Side-chain replacements in a minibinder against a Roizmanbacteria protein

The target is a cytoplasmic protein from Candidatus Roizmanbacteria, or possibly one domain of it.

Target sequence: MSKSVLIHQRINRISGQLKGIDNMITQGRECKDILLQINAIKAAINNLGLELAKGELCKVAPGDSKTVNQILTEVSRL

Starting binder sequence: DISFDEVEKIISKLMSGAKTSEVLYSRASDGREVKVKLTKASDNKTIIVEVEDIKKGIKKEFELKYNSTTKVEVLATMAYLLVLQAIEQIKKQ

The two are predicted to dock like this:
Amino acid sequence: MSKSVLIHQRINRISGQLKGIDNMITQGRECKDILLQINAIKAAINNLGLELAKGELCKVAPGDSKTVNQILTEVSRL
Amino acid sequence: DISFDEVEKIISKLMSGAKTSEVLYSRASDGREVKVKLTKASDNKTIIVEVEDIKKGIKKEFELKYNSTTKVEVLATMAYLLVLQAIEQIKKQ
């Protein structure tokens, strides 16, 4: 399965999770339950970032150390 | 070719304390044989990433810094990116 397909699938799941938050608010769910789901969405976004970073280096021009360092900096913040 | 899963397994062993150093061999489709060595330095803040073209003896080395809050998957991703960069640098020589 290609990286592009996996990335789109992750984006679609995150989108659905956000819609789920909207529904929980409408249903009057407890704040703690909503915050737990917010944290799950944050983790999913971080995992998306890691998958994107792994794919981007496969496409980086050979010897482009500046771009690699920029990517490493952003990855370290995940 | 080197996969993320291979690098992640090594990083996990290093961070768990199961090993202080581990070597991975890979062969590219062009016949190039590459030795990757990942070492947890004694300062407990540094992973040393070494990549060598076995036939030519050309080596590249990077230091990957981490701290107590660095997640293992993040560290594995950074190590993987450095391994790929080192291989590309070696190919240019």
């Amino acid at each position: 399965m290609s990286k592009s397909v996996l990335i789109h699938q992750r984006i679609n799941r995150i989108s659905g999770q956000l819609k789920g938050i909207d529904n929980m608010i409408t249903q009057g769910r407890e704040c703690k339950d909503i915050l737990l789901q917010i944290n799950a969405i944050k983790a999913a976004i971080n995992n998306l970032g890691l998958e994107l970073a792994k794919g981007e280096l496969c496409k980086v021009a050979p010897g482009d150390s500046k771009t690699v360092n920029q990517i490493l900096t952003e990855v370290s913040r995940l | 070719d080197i996969s993320f899963d291979e690098v992640e397994k090594i990083i996990s062993k290093l961070m768990s304390g199961a090993k202080t150093s581990e070597v991975l061999y890979s062969r590219a489709s062009d016949g190039r044989e590459v030795k990757v060595k990942l070492t947890k330095a004694s300062d407990n803040k540094t992973i040393i990433v070494e990549v060598e073209d076995i036939k030519k003896g050309i080596k590249k080395e990077f230091e990957l810094k981490y701290n107590s809050t660095t997640k293992v998957e993040v560290l594995a991703t950074m190590a993987y990116l450095l391994v790929l960069q080192a291989i590309e640098q070696i190919k240019k020589q």

All structures and outcomes here are computed predictions, with no measurements behind them.

1. In the model, does the pair E73→I and L82→A tighten or loosen the complex, given that the binder's E73 rests against target L50 and its L82 against target L72? It loosens the modelled complex greatly, so the starting design remains the running best. The variant has no reliable placement on the target. Losing the charge at 73 or the nonpolar bulk at 82 could be responsible.

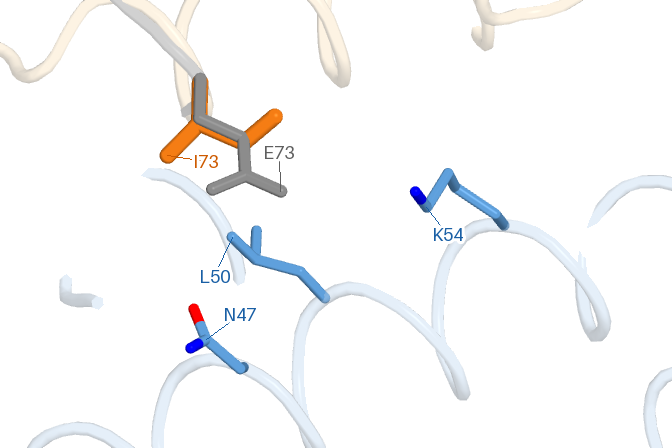
E73→I near target N47, L50 and K54, with the old side chain in gray, the new one in orange and target residues in blue. Here and below, any dashes link polar atoms that lie close in one sampled model; a bond that most other predictions lack is treated as absent in the text.

2. Is T70→Q, at a binder loop position with no lasting target contact, a gain, a loss or a wash? A predicted gain, and it is carried forward. Q70 hydrogen-bonds to the backbone of target S76, while the binder's K71 gives up its bond to the backbone of target L78. Glutamine's longer side chain probably spans a gap that threonine cannot.

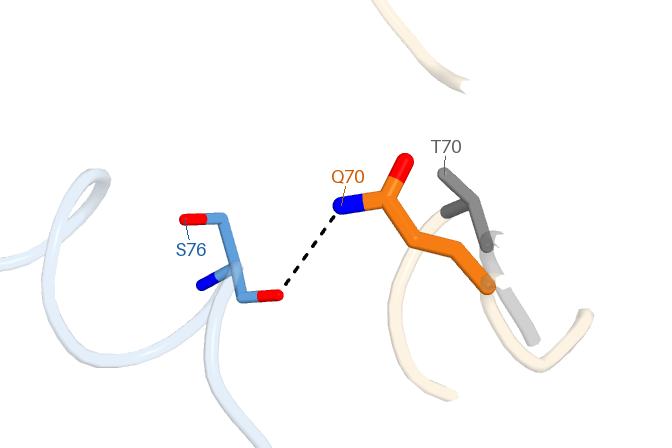
T70→Q beside target S76.

3. On the binder's second helix, Y80 lies against target K54 and L81 against target L72. True or false: would Y80→E with L81→H boost affinity? False; predicted affinity falls steeply, and both are dropped. No convincing complex emerges. The likely cost is trading aromatic and aliphatic packing surfaces for more polar groups, though the two effects cannot be separated.

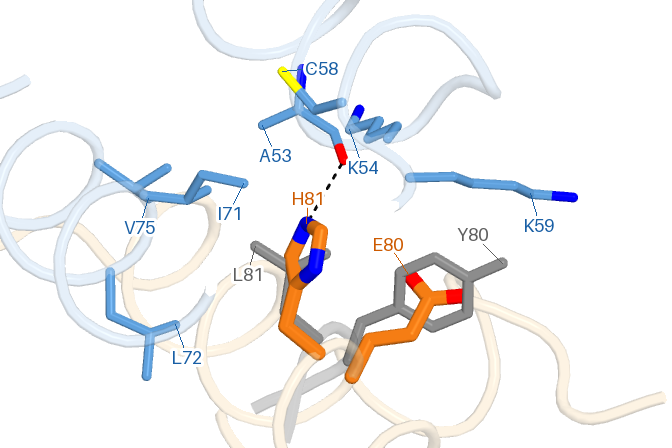
Y80→E and L81→H with nearby target residues, including A53, K54 and L72.

4. Would Q85→Y, where the binder's glutamine touches target V68, make it bind any differently from the running best? Yes, more weakly in the prediction, so the variant is set aside. Y85 meets target L57 and V68, but the binder shifts. Its L81 gains contact with target K54 and V75, while its F4, Q70 and E73 lose their respective contacts with target K54, S76 and L50. Accommodating the ring seems to cost more than it returns here.

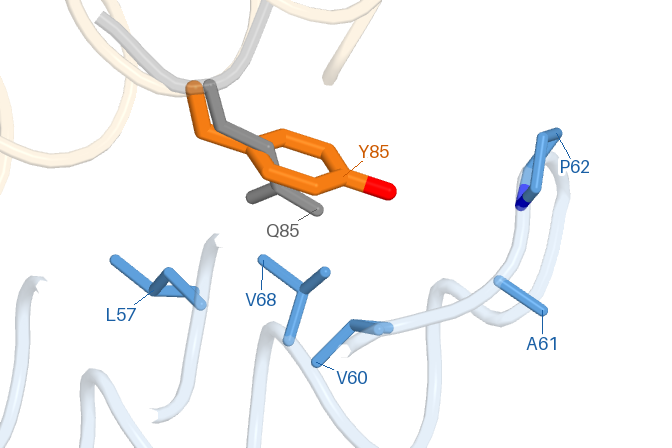
Q85→Y among target L57, V60, A61, P62 and V68.

5. What is the expected outcome of M78→R with Y80→R, when the binder's M78 nestles against target L72, V75 and S76 and its Y80 against target K54? Probably much diminished binding, and neither is kept. The model cannot settle on a bound arrangement. Plausibly, R78 pushes a charge into a largely nonpolar patch, while R80 is repelled by the target's lysine.

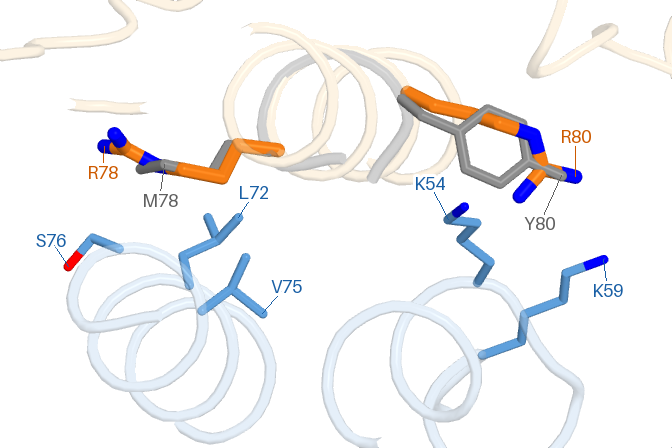
M78→R and Y80→R with target K54, K59, L72, V75 and S76.

6. The binder's T77 touches target L50 and V75, and its K92 both touches target P62 and hydrogen-bonds to that residue's backbone. Is T77→W with K92→I harmful or helpful? Very harmful, the prediction suggests, and the running best stands. With no trustworthy structure, the cause is uncertain: tryptophan may be too large for its site, and isoleucine's side chain cannot supply lysine's hydrogen bond.

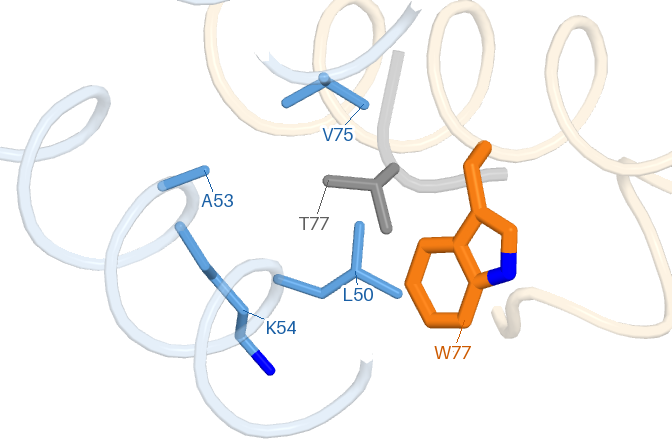
T77→W beside target L50, A53, K54 and V75.

7. Does F4→L with E88→F tighten or loosen the modelled complex, in which the binder's F4, on the first helix, leans on target K54 and its E88 on target P62? It loosens it severely, and both are discarded. The binder's position becomes uncertain. Leucine may cover the lysine less well than a ring, or phenylalanine may crowd the target's loop.

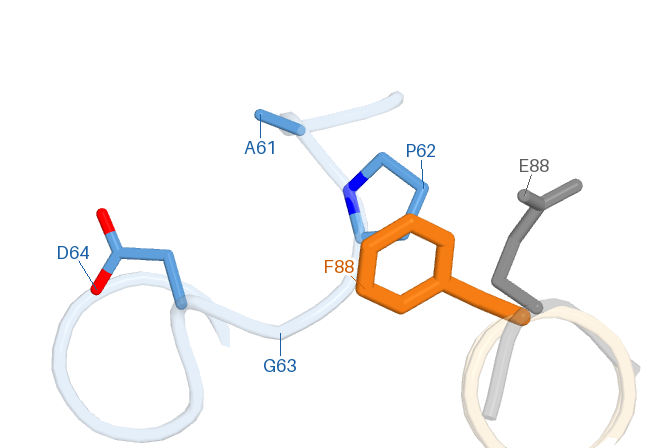
E88→F near target A61, P62, G63 and D64.

8. A quick check on A28→P, in the binder's first strand and without steady target contact: gain, loss or wash? A predicted wash, so A28 stays. Proline makes no steady contact either, which probably explains why even this backbone-restricting residue matters so little.

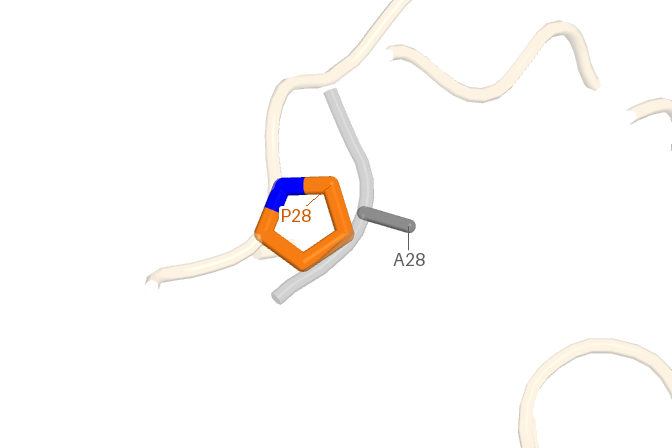
A28→P, with no target residue near enough to be shown.

9. True or false: would T77→V boost affinity, at the site where the binder's threonine meets target L50 and V75? False; predicted affinity stays about level, and T77 is retained. Valine keeps both contacts and adds target K54. The two side chains share a size and a branched shape, which suggests that threonine's hydroxyl is dispensable.

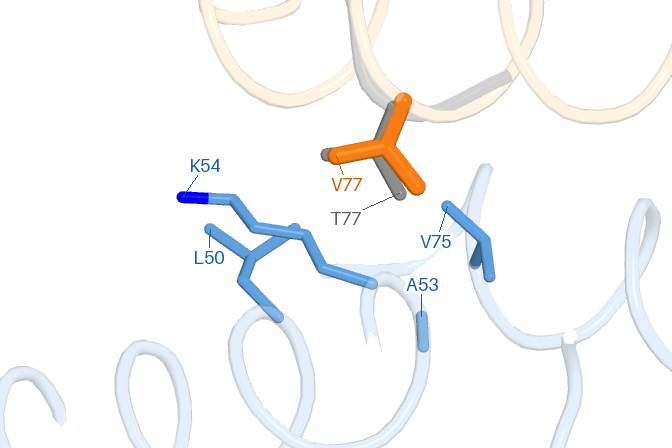
T77→V with target L50, A53, K54 and V75.

10. Would M78→F change binding relative to the running best, whose methionine lies across target L72, V75 and S76? Yes, binding is predicted to be far weaker, so M78 stays. No dependable binding mode is found. Since phenylalanine is also nonpolar, shape is the likely problem: a flexible, unbranched chain can fit where a rigid ring may not.

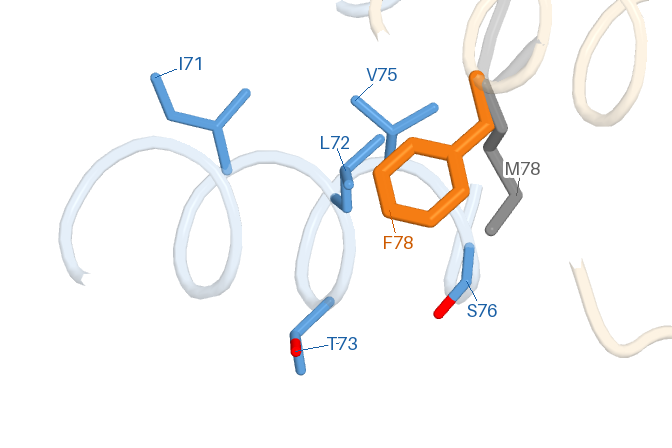
M78→F near target I71, L72, T73, V75 and S76.

11. What outcome is expected from F4→Y, which adds a hydroxyl to the binder ring resting on target K54? Probably unchanged binding, and F4 is kept. Tyrosine rests on the same lysine, so the ring presumably does the work and the hydroxyl adds little.

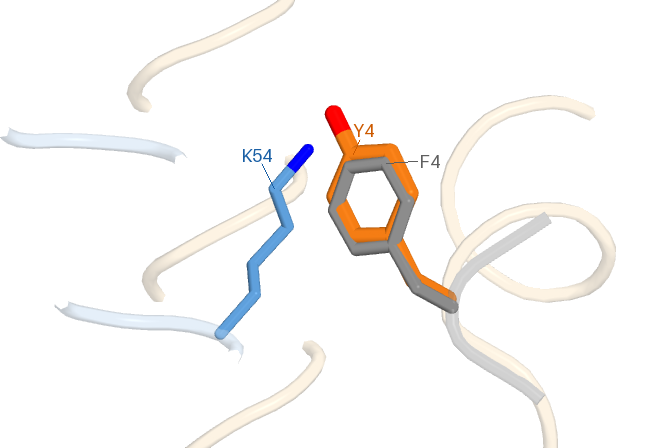
F4→Y beside target K54.

12. Is T77→S, which removes a methyl group from the binder residue touching target L50 and V75, harmful or helpful? Apparently very harmful to predicted binding, and it is not adopted. The model no longer places the binder with any certainty. Because valine is tolerated and serine is not, nonpolar filling seems to matter more than the hydroxyl. The earlier tryptophan variant is consistent with an upper size limit, though it carries a second replacement.

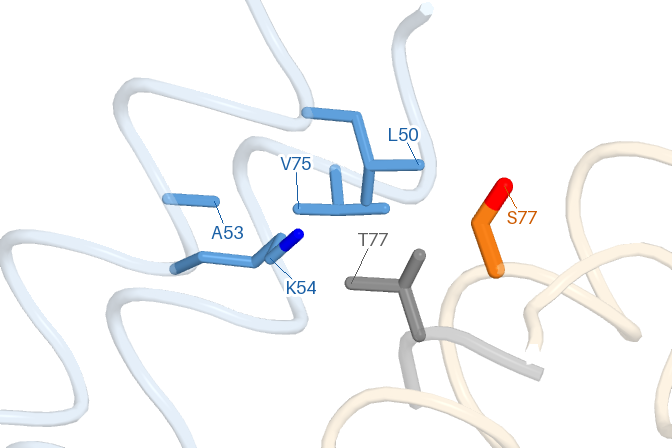
T77→S among target L50, A53, K54 and V75.

13. In the model, does L81→I with Q85→Y tighten or loosen the complex, where the binder's L81 touches target L72 and its Q85 touches target V68? It tightens the modelled complex, and both enter the running best. I81 contacts target A53 and L72. Y85 lies against target D64, S65 and V68 and hydrogen-bonds to the S65 backbone. Q85→Y alone is a predicted loss, so isoleucine may let the ring settle differently, or may help in its own right; it is not tested alone.

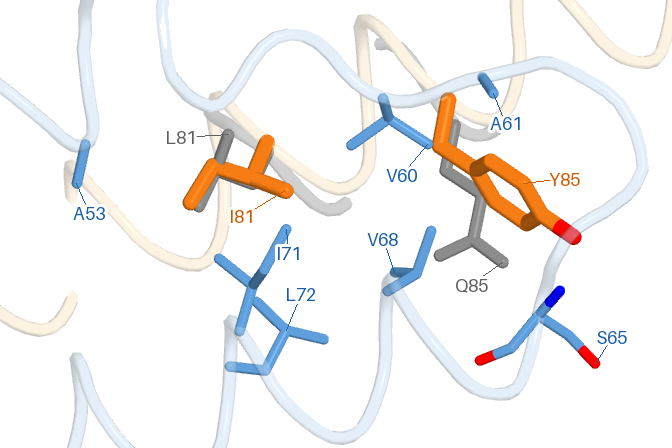
L81→I and Q85→Y with target residues including A53, S65, V68 and L72.

14. The binder's E73 now touches target L50, forms a salt bridge with target K54 and sits near the like-charged target E51, while its L82 only grazes target L72. Is E73→A with L82→F a gain, a loss or a wash? A large predicted loss, and neither is carried forward. No credible bound structure results. Alanine may surrender useful contacts, or phenylalanine may be too bulky. The first variant also alters both positions, so it cannot settle which matters.

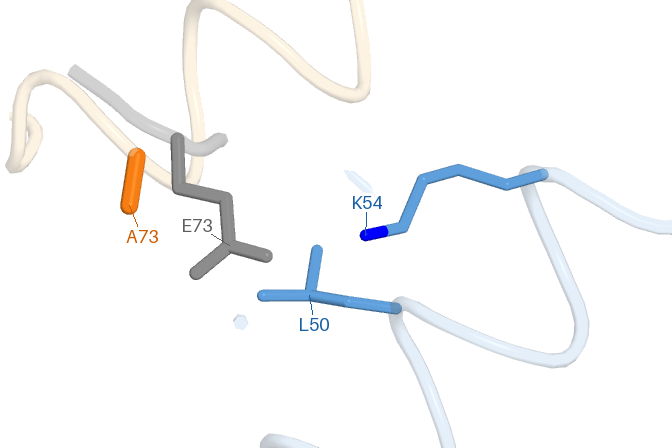
E73→A near target L50 and K54.

15. True or false: would K45→T with E73→D boost affinity, given that the binder's loop residue K45 has no steady target contact and its E73 sits by target L50, E51 and K54? True, predicted affinity goes up, and both are kept. T45 likewise makes no steady contact. D73 still touches target L50, but loses both the salt bridge and the close approach to E51. Relief of repulsion may outweigh the lost attraction, although an indirect contribution from T45 cannot be excluded.

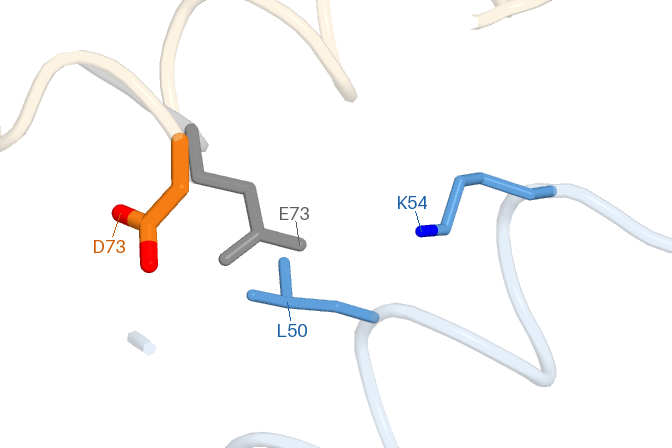
E73→D beside target L50 and K54.

16. Would L84→R, at a position on the binder's second helix with no persistent target contact, make binding any different from the running best? Yes, it is predicted to be stronger, and the replacement is kept. R84 hydrogen-bonds to the backbone of target A53, K54, G55 and C58 and rests against target K59. Arginine probably suits the carbonyl oxygens left exposed where the target's helix gives way to a loop. Elsewhere, the binder's L64 meets target L72, its I81 trades target A53 for I71, and its Y85 gains a hydrogen bond to the target's G63 backbone while losing its packing against S65.

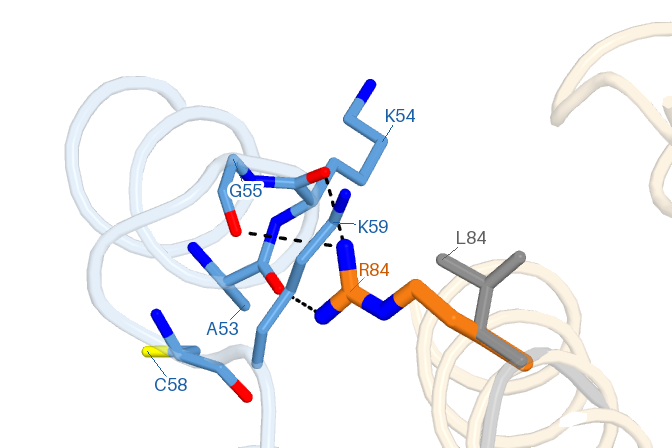
L84→R with target A53, K54, G55, C58 and K59.

The overall best design carries K45→T, T70→Q, E73→D, L81→I, L84→R and Q85→Y. It is predicted to bind far better than the start, and its interface is modelled with confidence.

Final binder sequence: DISFDEVEKIISKLMSGAKTSEVLYSRASDGREVKVKLTKASDNTTIIVEVEDIKKGIKKEFELKYNSTQKVDVLATMAYILVRYAIEQIKKQ

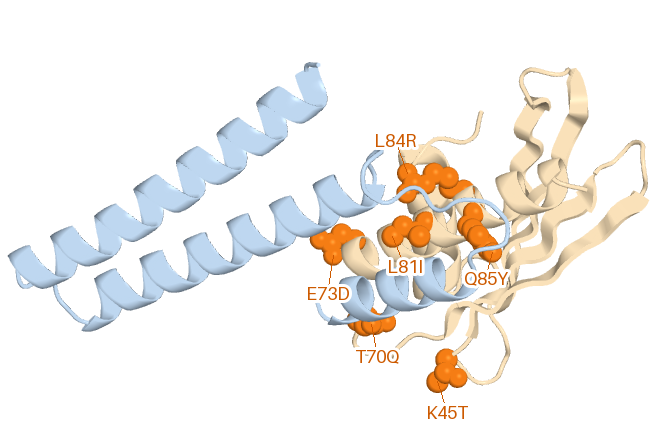
The whole final complex, with the target in pale blue, the binder in pale orange and side chains that differ from the start as orange spheres.

What does this target want from a binder? The predictions favor a helix whose V74, T77, M78 and I81 fit closely against the nonpolar surface formed by target L50, I71, L72 and V75. On the binder, position 77 suits a small branched residue, threonine or valine, and position 78 suits flexible methionine. Rings at 4 and 80 cover target K54, with phenylalanine and tyrosine serving about equally at 4.

Around that core, the predictions favor long side chains that hydrogen-bond to the target's backbone: glutamine at binder position 70, arginine at 84 and tyrosine at 85, the last when accompanied by isoleucine at 81. The binder's Q89 and K92 also reach the target's loop at G63 and P62. Aspartate at 73 is favored in combination with threonine at 45.

The predictions argue against serine at 77, phenylalanine at 78, and tyrosine at 85 alongside leucine at 81. With less certainty, since the evidence comes from paired replacements, they also discourage charged or polar replacements at 78, 80 and 81, bulky rings at 77, 82 and 88, and a nonpolar residue at 73.